# Side-chain replacements in a minibinder for a Tol-pal system-associated thioesterase

Our target is the Tol-pal system-associated acyl-CoA thioesterase from Parasutterella.

Target sequence: MTEAYFDLPVRVYYEDTDCARVVYYANYLKFMERARTEWLRALGWSQEELYQRHRIVFVVAEAKVRYIRPAHLDDELIVRARISDCRRASFCFTQEILRAGEKLASGEIRCGVLNADTFRPTAMPEEMSAKFKELLIS

Starting binder: GEIVTFVYALLIDGKLYEVIAEALKDEEEDEYYAPEVYVSVSVKNVSPKVKEKIKNFLKKKLGPKLEIEFKDR

Modelled complex:
């Protein structure tokens, strides 16, 4: 059966590269965030609308990202996201960064759903929760 | 060793902090503790009191013998 996932193509630009130092992997985190954001938009949720209408913001509450091998300037990457868990006030992604099918990085990212004014956990909209749970099953 | 990045969101005294910890795992010892952890904080001018709270949180999450070095941004 077809798994429910989202792929975002990302071209590695000069600004994304760093001198060959293993300590600077922040750019992979940025690529993964873009993929999550674009998937939510494709599903019908803009983060600005959630903020204005629902008083909700998302944060990365906890993440673990493993780096396997480096990306190079001008690589075309596929940044893949799957929804791997859905709770009342959080949801989790399993993500990969691929180059021509080869895995460069993987991660588990738990996003917290917070009240925009207090930064305390709050429930996501019911229709959003229902959609995320459908994507877990499919 | 293996390089792993941990990210946490911490609410401290009404402010939200993004904590980025990069760790090296010692594969031969099954990683008893990370020998070096870099903490990146999303807000300037992090007070020593806030640094101590972040340090204590990271030790609970990643191990009590963690060596923590803050990288101000």
């Amino acid at each position: 059966m077809t798994e429910a996932y989202f792929d975002l193509p990302v071209r590695v630009y000069y600004e994304d590269t760093d001198c060959a130092r293993v300590v600077y992997y922040a750019n992979y985190l940025k690529f993964m965030e873009r993929a999550r954001t674009e998937w939510l938009r494709a599903l019908g949720w803009s983060q600005e609308e959630l903020y204005q209408r629902h008083r909700i913001v998302f944060v990365v509450a906890e993440a673990k990202v493993r780096y396997i091998r480096p990306a190079h300037l001008d690589d075309e990457l596929i940044v893949r996201a799957r929804i791997s868990d859905c709770r009342r006030a959080s949801f989790c992604f399993t993500q990969e960064i691929l180059r021509a099918g080869e895995k460069l990085a993987s991660g588990e990212i738990r996003c917290g759903v917070l009240n925009a004014d207090t930064f305390r956990p709050t429930a996501m909209p019911e229709e959003m929760s229902a959609k995320f749970k459908e994507l877990l099953i499919s | 060793g293996e390089i792993v990045t941990f990210v946490y969101a911490l609410l401290i005294d009404g402010k939200l902090y993004e904590v980025i910890a990069e760790a090296l795992k010692d594969e031969e010892e099954d990683e008893y503790y990370a020998p070096e952890v870099y903490v990146s904080v999303s807000v300037k001018n992090v007070s020593p009191k806030v640094k101590e709270k972040i340090k204590n949180f990271l030790k609970k999450k990643l191990g009590p013998k963690l060596e923590i070095e803050f990288k101000d941004r």

Every structure and binding effect we discuss is computed, with nothing measured.

## F6K and Y8E

We begin in the binder's first strand, where Phe6 rests against the target's Lys64 and Tyr8 against its Glu62. The binder is changed by F6K and Y8E, and what follows for predicted binding is severe impairment.

The design no longer settles into a reliable position. Each replacement swaps an aromatic ring for a charge matching its target neighbor, so repulsion and lost packing are both plausible causes. The starting binder remains our template, the best design so far, on which the next is built.

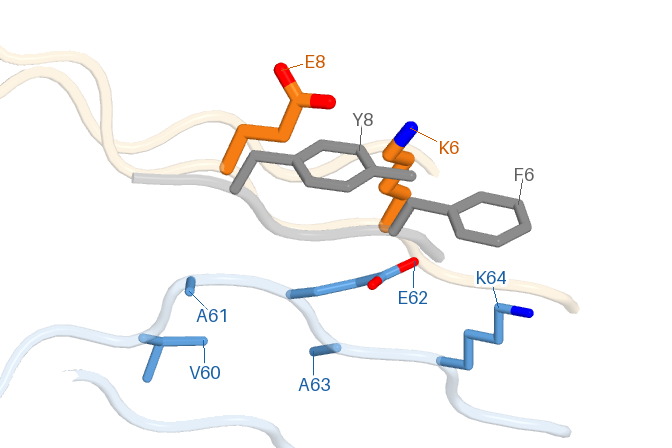
F6K and Y8E near the target's Lys64 and Glu62, with old side chains in gray, new ones in orange and target residues in blue. Dashes in these pictures mark polar contacts in a single prediction; the text counts only contacts that most of the models share.

## E2V, L11V and E22S

The binder's Glu2 forms a salt bridge with the target's Arg66, Leu11 lies against its Phe119 and Arg120, and Glu22 grazes its Tyr25. Following E2V, L11V and E22S, predicted binding is reduced.

Val2 still meets Arg66 but cannot pair with its charge, Val11 only brushes Phe119, and Ser22 stays marginal. The shorter side chain at 11 may cost useful packing, though we cannot separate the three. We keep the template.

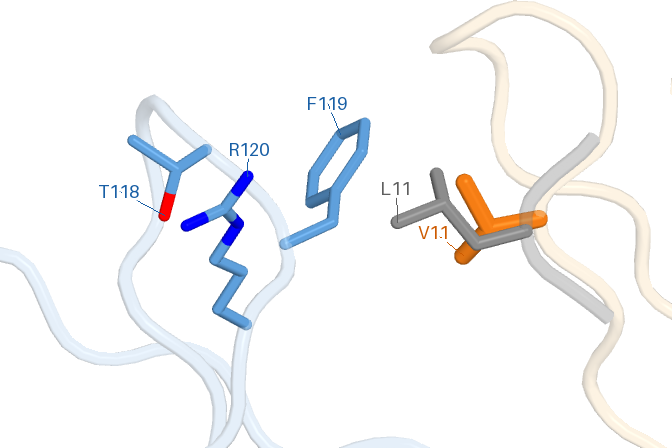
L11V beside the target's Phe119 and Arg120.

## I3V

Next, I3V trims the binder's Ile3, which sits against the target's Tyr25 and Tyr67. What it produces is essentially unaltered binding in the prediction.

Val3 reaches both rings and shows a backbone hydrogen bond to Tyr67. The missing methyl group seems dispensable, but with no gain, Ile3 stays.

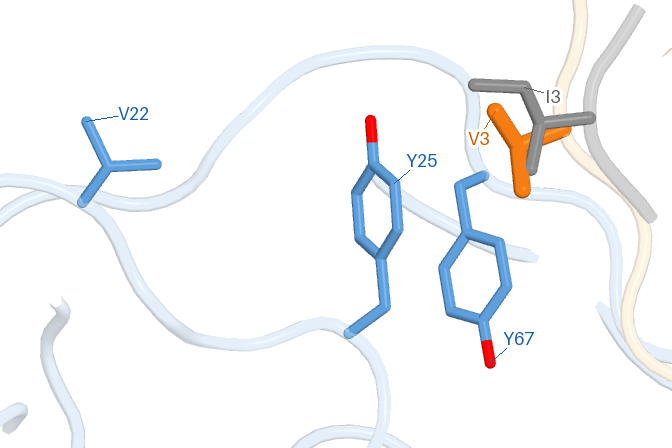
I3V with the target's Tyr25 and Tyr67.

## E2A and K61E

The binder's Glu2 pairs with the target's Arg66, and Lys61, in the binder's helix, with the target's Glu62. What E2A and K61E do to predicted binding is weaken it greatly.

No dependable arrangement of the complex emerges. Both salt bridges are removed, and Glu61 could repel Glu62, but neither replacement is tested alone. Both are dropped.

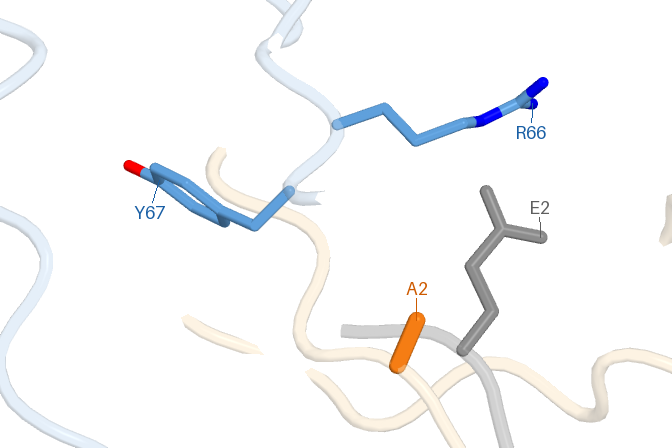
E2A near the target's Arg66, with the variant laid onto the earlier design's pose.

## T5A and E22I

The binder's Thr5 makes a backbone hydrogen bond with the target's Val65, while Glu22, in the second strand, just reaches the target's Tyr25. Computed for T5A and E22I: tighter binding.

Ala5 keeps the backbone bond and nestles against the target's Leu29 and Tyr67, and Ile22 makes solid contact with Tyr25. This greasy patch probably prefers nonpolar partners to a hydroxyl and a carboxylate. The credit belongs to the pair, and this design becomes the template.

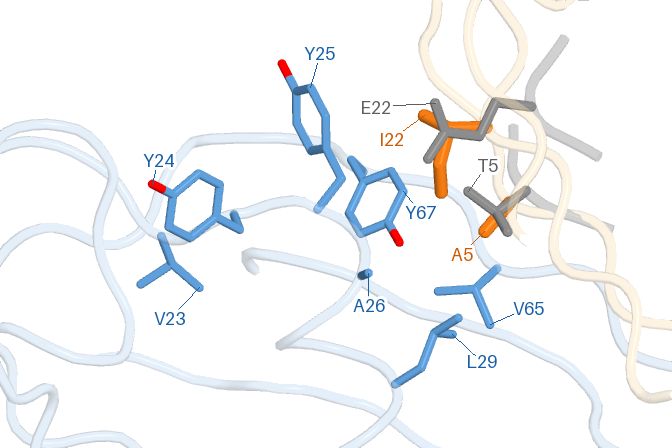
T5A and E22I among the target's Tyr25, Leu29, Val65 and Tyr67.

## I3L

In this template, Ile3 touches the target's Tyr25 and Tyr67 and hydrogen-bonds to the Tyr67 backbone. The binder is changed by I3L, with no net effect on predicted binding.

Leu3 preserves all of that, suggesting that branching matters little here. Elsewhere, the binder's Arg73 comes near the like-charged Lys30 of the target. The template stands.

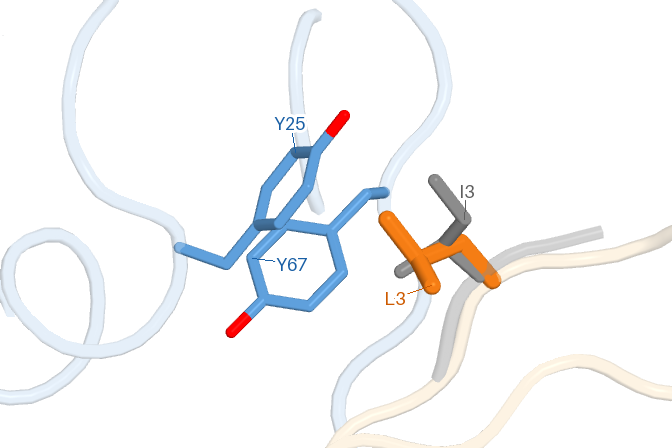
I3L against the target's Tyr25 and Tyr67.

## E2R and V7Y

The binder's Glu2 bridges to the target's Arg66. Val7 fits against the target's Leu29, Val60 and Ala63, bonding to the Ala63 backbone. Following E2R and V7Y, predicted binding is sharply reduced.

Arg2 has no lasting partner. Tyr7 retains the valine's contacts, but the binder's Ala5 loses Leu29. We might infer that the ring crowds the patch, although a positive charge near Arg66 could also contribute. Neither is kept.

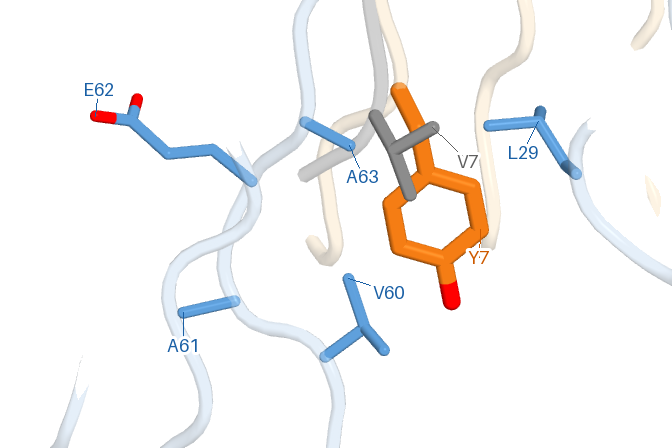
V7Y beside the target's Leu29, Val60 and Ala63.

## F6Q

Now F6Q alone replaces the binder ring that lies along the target's Lys64. What it produces is much weaker predicted binding.

Gln6 still touches Lys64. The binder's Tyr32 gains a hydrogen bond to that lysine and Ile22 reaches the target's Ala26, while the binder's Lys25 comes unfavorably close to Lys64. A ring probably covers the lysine's hydrocarbon stem better than an amide does, and may also steady the binder's sheet. Phe6 stays.

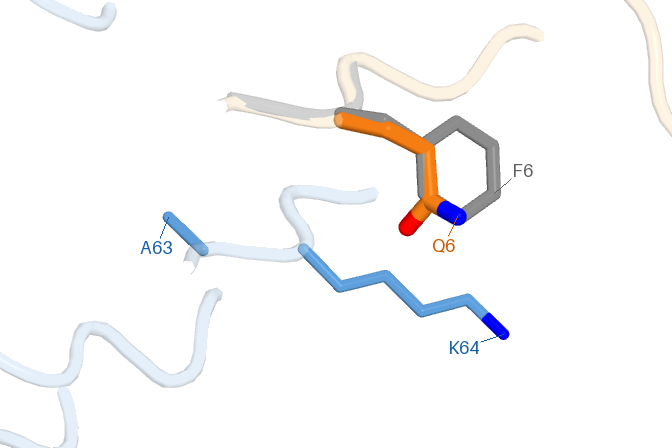
F6Q next to the target's Ala63 and Lys64.

## A5W

The binder's Ala5 contacts the target's Leu29 and Tyr67 and bonds to the Val65 backbone. What A5W does to modelled binding is weaken it drastically.

Trp5 keeps the bond and spreads across the target's Tyr25, Ala26, Tyr28, Leu29, Val65, Arg66 and Tyr67. Notice that touching more need not mean fitting better: the indole is probably too large for a space that suits a methyl group. We retain Ala5.

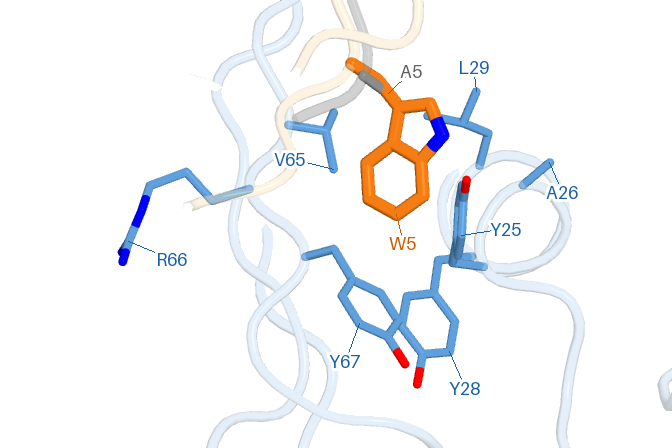
A5W amid the target's Tyr25, Tyr28, Leu29, Val65 and Tyr67.

## I3V with Ala5 and Ile22 in place

We return to the binder's Ile3, against the target's Tyr25 and Tyr67, in the current template. Computed for I3V: about the same binding.

Val3 holds both contacts and the backbone bond, and the binder's Arg73 again approaches the target's Lys30. Similar aliphatic side chains appear interchangeable here, and the template is unchanged.

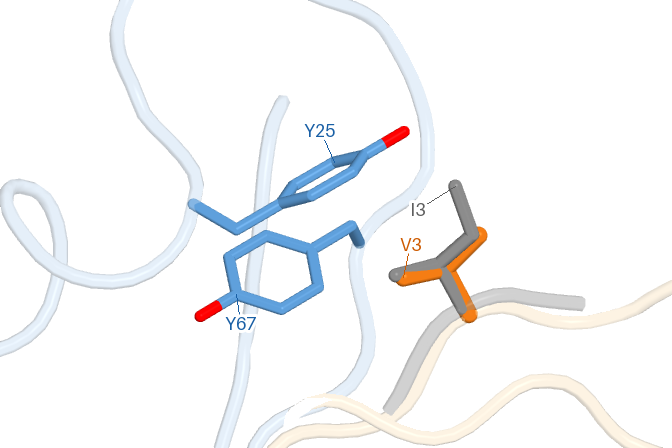
I3V near the target's Tyr25 and Tyr67.

## I3Y and A9P

Ile3 meets those same target tyrosines, while the binder's Ala9 forms a backbone hydrogen bond with the target's Ala61. The binder is changed by I3Y and A9P, and the prediction is heavy impairment.

Tyr3 keeps the isoleucine's contacts, and the binder's Tyr38 reaches the target's Ala26. Pro9 touches Ala61, but the hydrogen bond is gone. Proline lacks an amide hydrogen and disrupts strand pairing, making it the likelier cause, though the bulk of Tyr3 may matter too. We discard both.

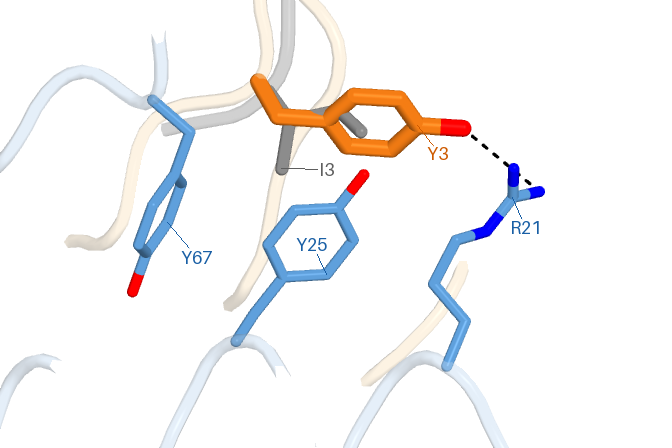
I3Y with the target's Arg21, Tyr25 and Tyr67.

## V4E, A9R and L16M

The binder's Val4 leans on the target's Lys64, Ala9 bonds to its Ala61 backbone, and Leu16 rests on its Phe119. Following V4E, A9R and L16M, predicted binding is reduced.

Glu4 gains a salt bridge to Lys64 and touches Arg66. Arg9 keeps the Ala61 bond, contacts the target's Val59 and hydrogen-bonds to its Val60 backbone. Met16, however, lets go of Phe119. Perhaps exposed polar contacts cannot repay lost hydrophobic packing. None is carried forward.

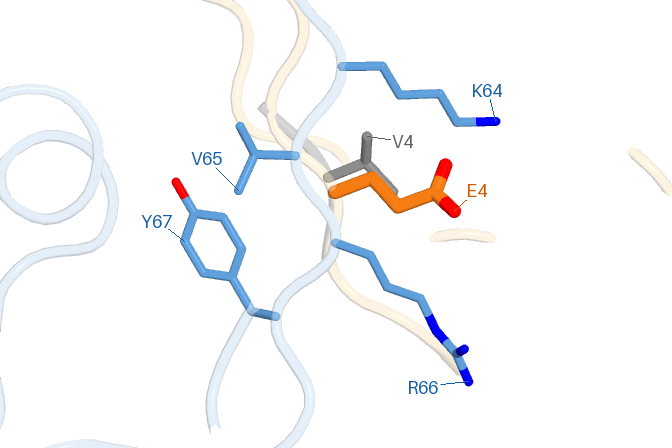
V4E beside the target's Lys64 and Arg66.

## S42P

The binder's Ser42 lies in a loop and has no persistent contact with the target. What S42P produces is tighter predicted binding.

Pro42 also stays clear, but the binder's Ile22 now reaches the target's Ala26, and Tyr32 hydrogen-bonds to its Lys64. Those contacts also appeared with F6Q, so they hardly explain the gain alone. Proline may stiffen the loop in a useful shape. This is our new template.

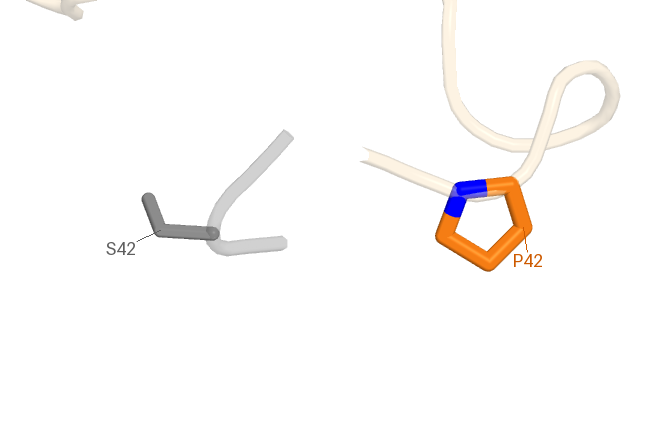
S42P, with the old binder laid onto the new pose and no target residue close enough to draw.

## A5Y and I20S

The binder's Ala5 touches the target's Leu29 and Tyr67, and Ile20 also presses against Leu29. What A5Y and I20S do to predicted binding is weaken it substantially.

Tyr5 keeps the alanine's contacts, but Ser20 disengages. The binder's Val7 loses Leu29 and Ile22 loses Ala26, although Lys61 pairs with the target's Glu62. Extra bulk at 5 and lost nonpolar surface at 20 could each unsettle this cluster. We keep the template.

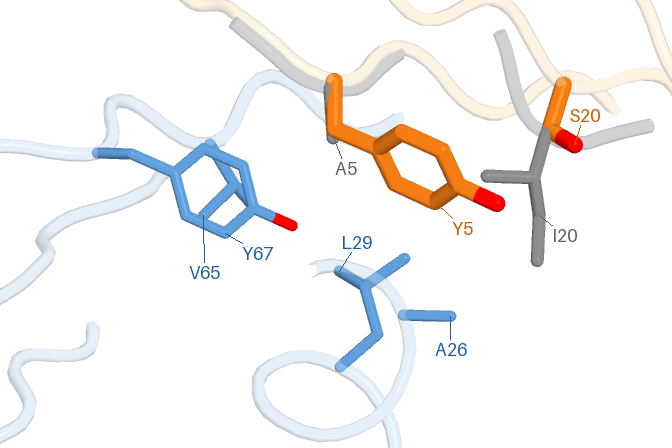
A5Y and I20S around the target's Ala26, Leu29 and Tyr67.

## R73H

The binder's terminal Arg73 skims the target's Lys30. Computed for R73H: practically unaltered binding.

His73 makes no regular contact, and the bond from the binder's Tyr32 to the target's Lys64 disappears. Neither interaction seems decisive, and the template stays.

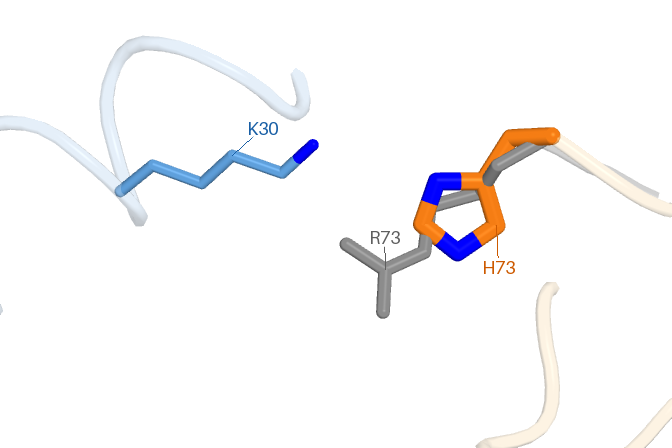
R73H near the target's Lys30.

## Y8M

The binder is next changed by Y8M, replacing the ring that lies against the target's Glu62. What follows for predicted binding is impairment.

Met8 only grazes the target's Val60 and Ala61. The binder's Lys61 pairs with Glu62, while Tyr32 loses its bond. A flexible chain seems a poor substitute for a flat ring here, so Tyr8 remains.

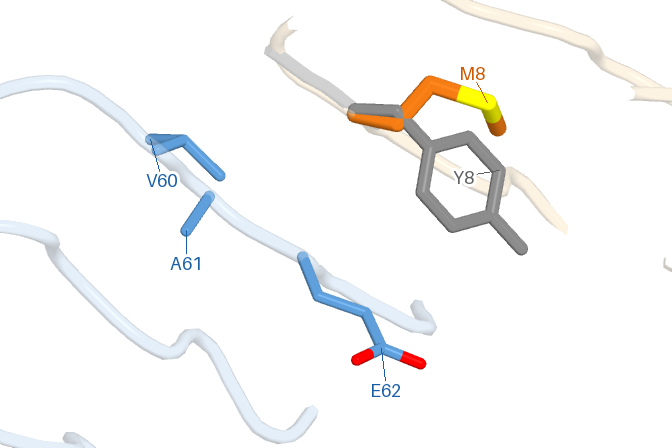
Y8M by the target's Val60, Ala61 and Glu62.

## F6T and Y8Q

Again we take the binder's Phe6 and Tyr8, which cover the target's Lys64 and Glu62. Following F6T and Y8Q, predicted binding is greatly reduced.

Thr6 makes only slight contact with the target's Ala63, and Gln8 hydrogen-bonds to its Ala61 backbone. The binder's Ala9 trades Val59 for Ala61, and Lys61 bridges to Glu62. With no like charges introduced, lost aromatic packing is the probable reason. Both rings stay.

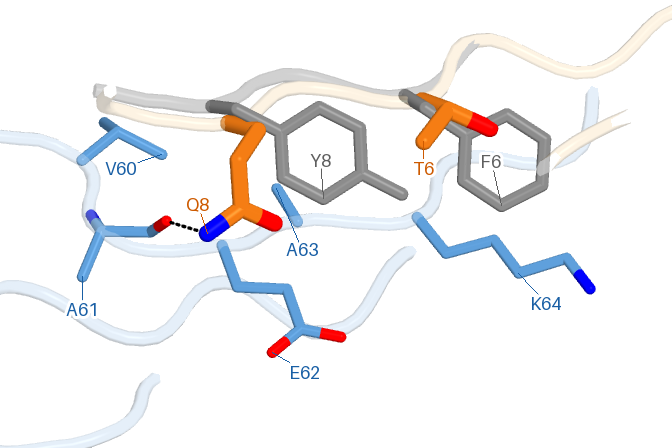
F6T and Y8Q along the target's strand from Val60 to Lys64.

## Y8V and Y32V

The binder's Tyr8 lies on the target's Glu62, and Tyr32, in the third strand, hydrogen-bonds to its Lys64. What Y8V and Y32V produce is far weaker predicted binding.

Val8 merely brushes the target's Val60 through Glu62, and Val32 falls out of contact. The binder's Ile22 loses Ala26, and the Lys61 bridge to Glu62 reappears. Valine suits a strand but is probably too short to stand in for these rings. We adopt neither.

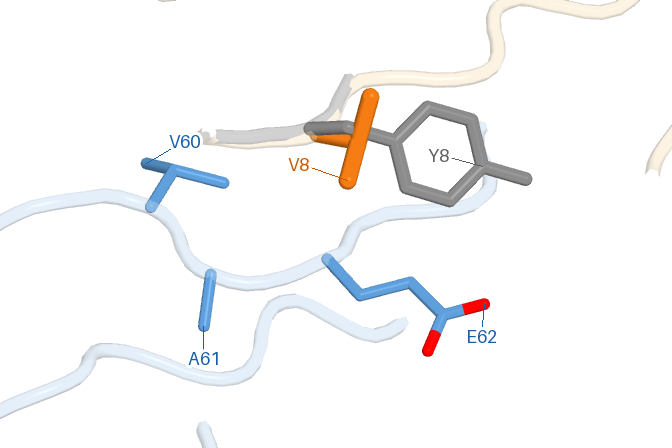
Y8V opposite the target's Val60, Ala61 and Glu62.

## E2N, K25E and R73Q

The binder's Glu2 pairs with the target's Arg66, its Lys25 has no stable partner, and its Arg73 skims the target's Lys30. What E2N, K25E and R73Q do to predicted binding is strengthen it.

Asn2 gives up Arg66, so that salt bridge appears dispensable. Glu25 forms a new one with the target's Lys64, and neutral Gln73 lightly touches its Ala26 and Lys30. Removing positive charge near two target lysines plausibly helps, though no replacement is isolated. All three are kept.

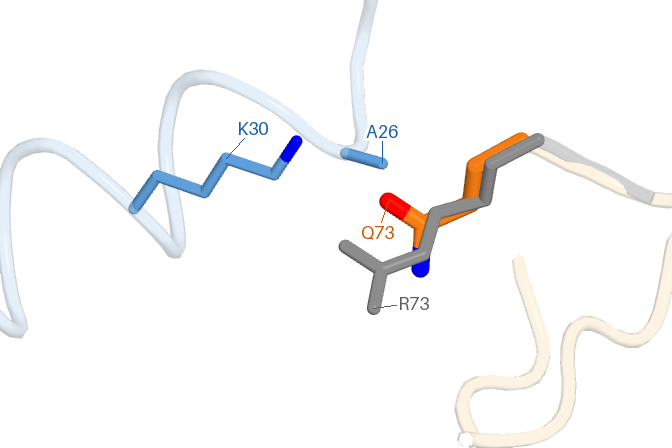
R73Q near the target's Ala26 and Lys30.

## What this target wants from a binder

That last design is the best overall, carrying E2N, T5A, E22I, K25E, S42P and R73Q. It has a confidently modelled interface and far better predicted binding than the start.

Final binder: GNIVAFVYALLIDGKLYEVIAIALEDEEEDEYYAPEVYVSVPVKNVSPKVKEKIKNFLKKKLGPKLEIEFKDQ

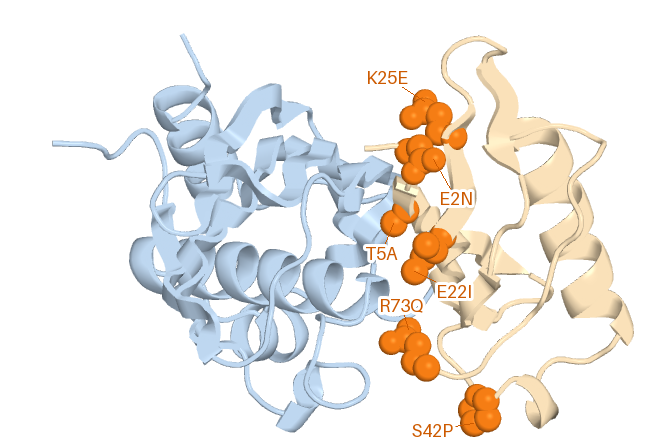
The final complex, with the target pale blue, the binder pale orange and side chains that differ from the start as orange spheres.

The predictions favor a binder strand that pairs with the target's backbone from Val60 to Tyr67, through binder positions 3, 5, 7 and 9. Toward the target's Tyr25, Leu29 and Tyr67, they favor modest nonpolar side chains: isoleucine, valine or leucine at 3, alanine at 5, valine at 7, and isoleucines at 20 and 22.

On the strand's other face, they favor the aromatic Phe6 and Tyr8 over the target's Lys64 and Glu62. On evidence from combined replacements, they also favor binder leucines at 11 and 16 against Phe119, and a glutamate at 25 facing Lys64. Proline helps in the binder's loop at 42.

They argue against large rings at 5 and probably 7, proline within the pairing strand, loss of either aromatic at 6 or 8, and charges that match their target neighbors. Throughout, added contacts are a poor guide to predicted binding when the nonpolar fit suffers.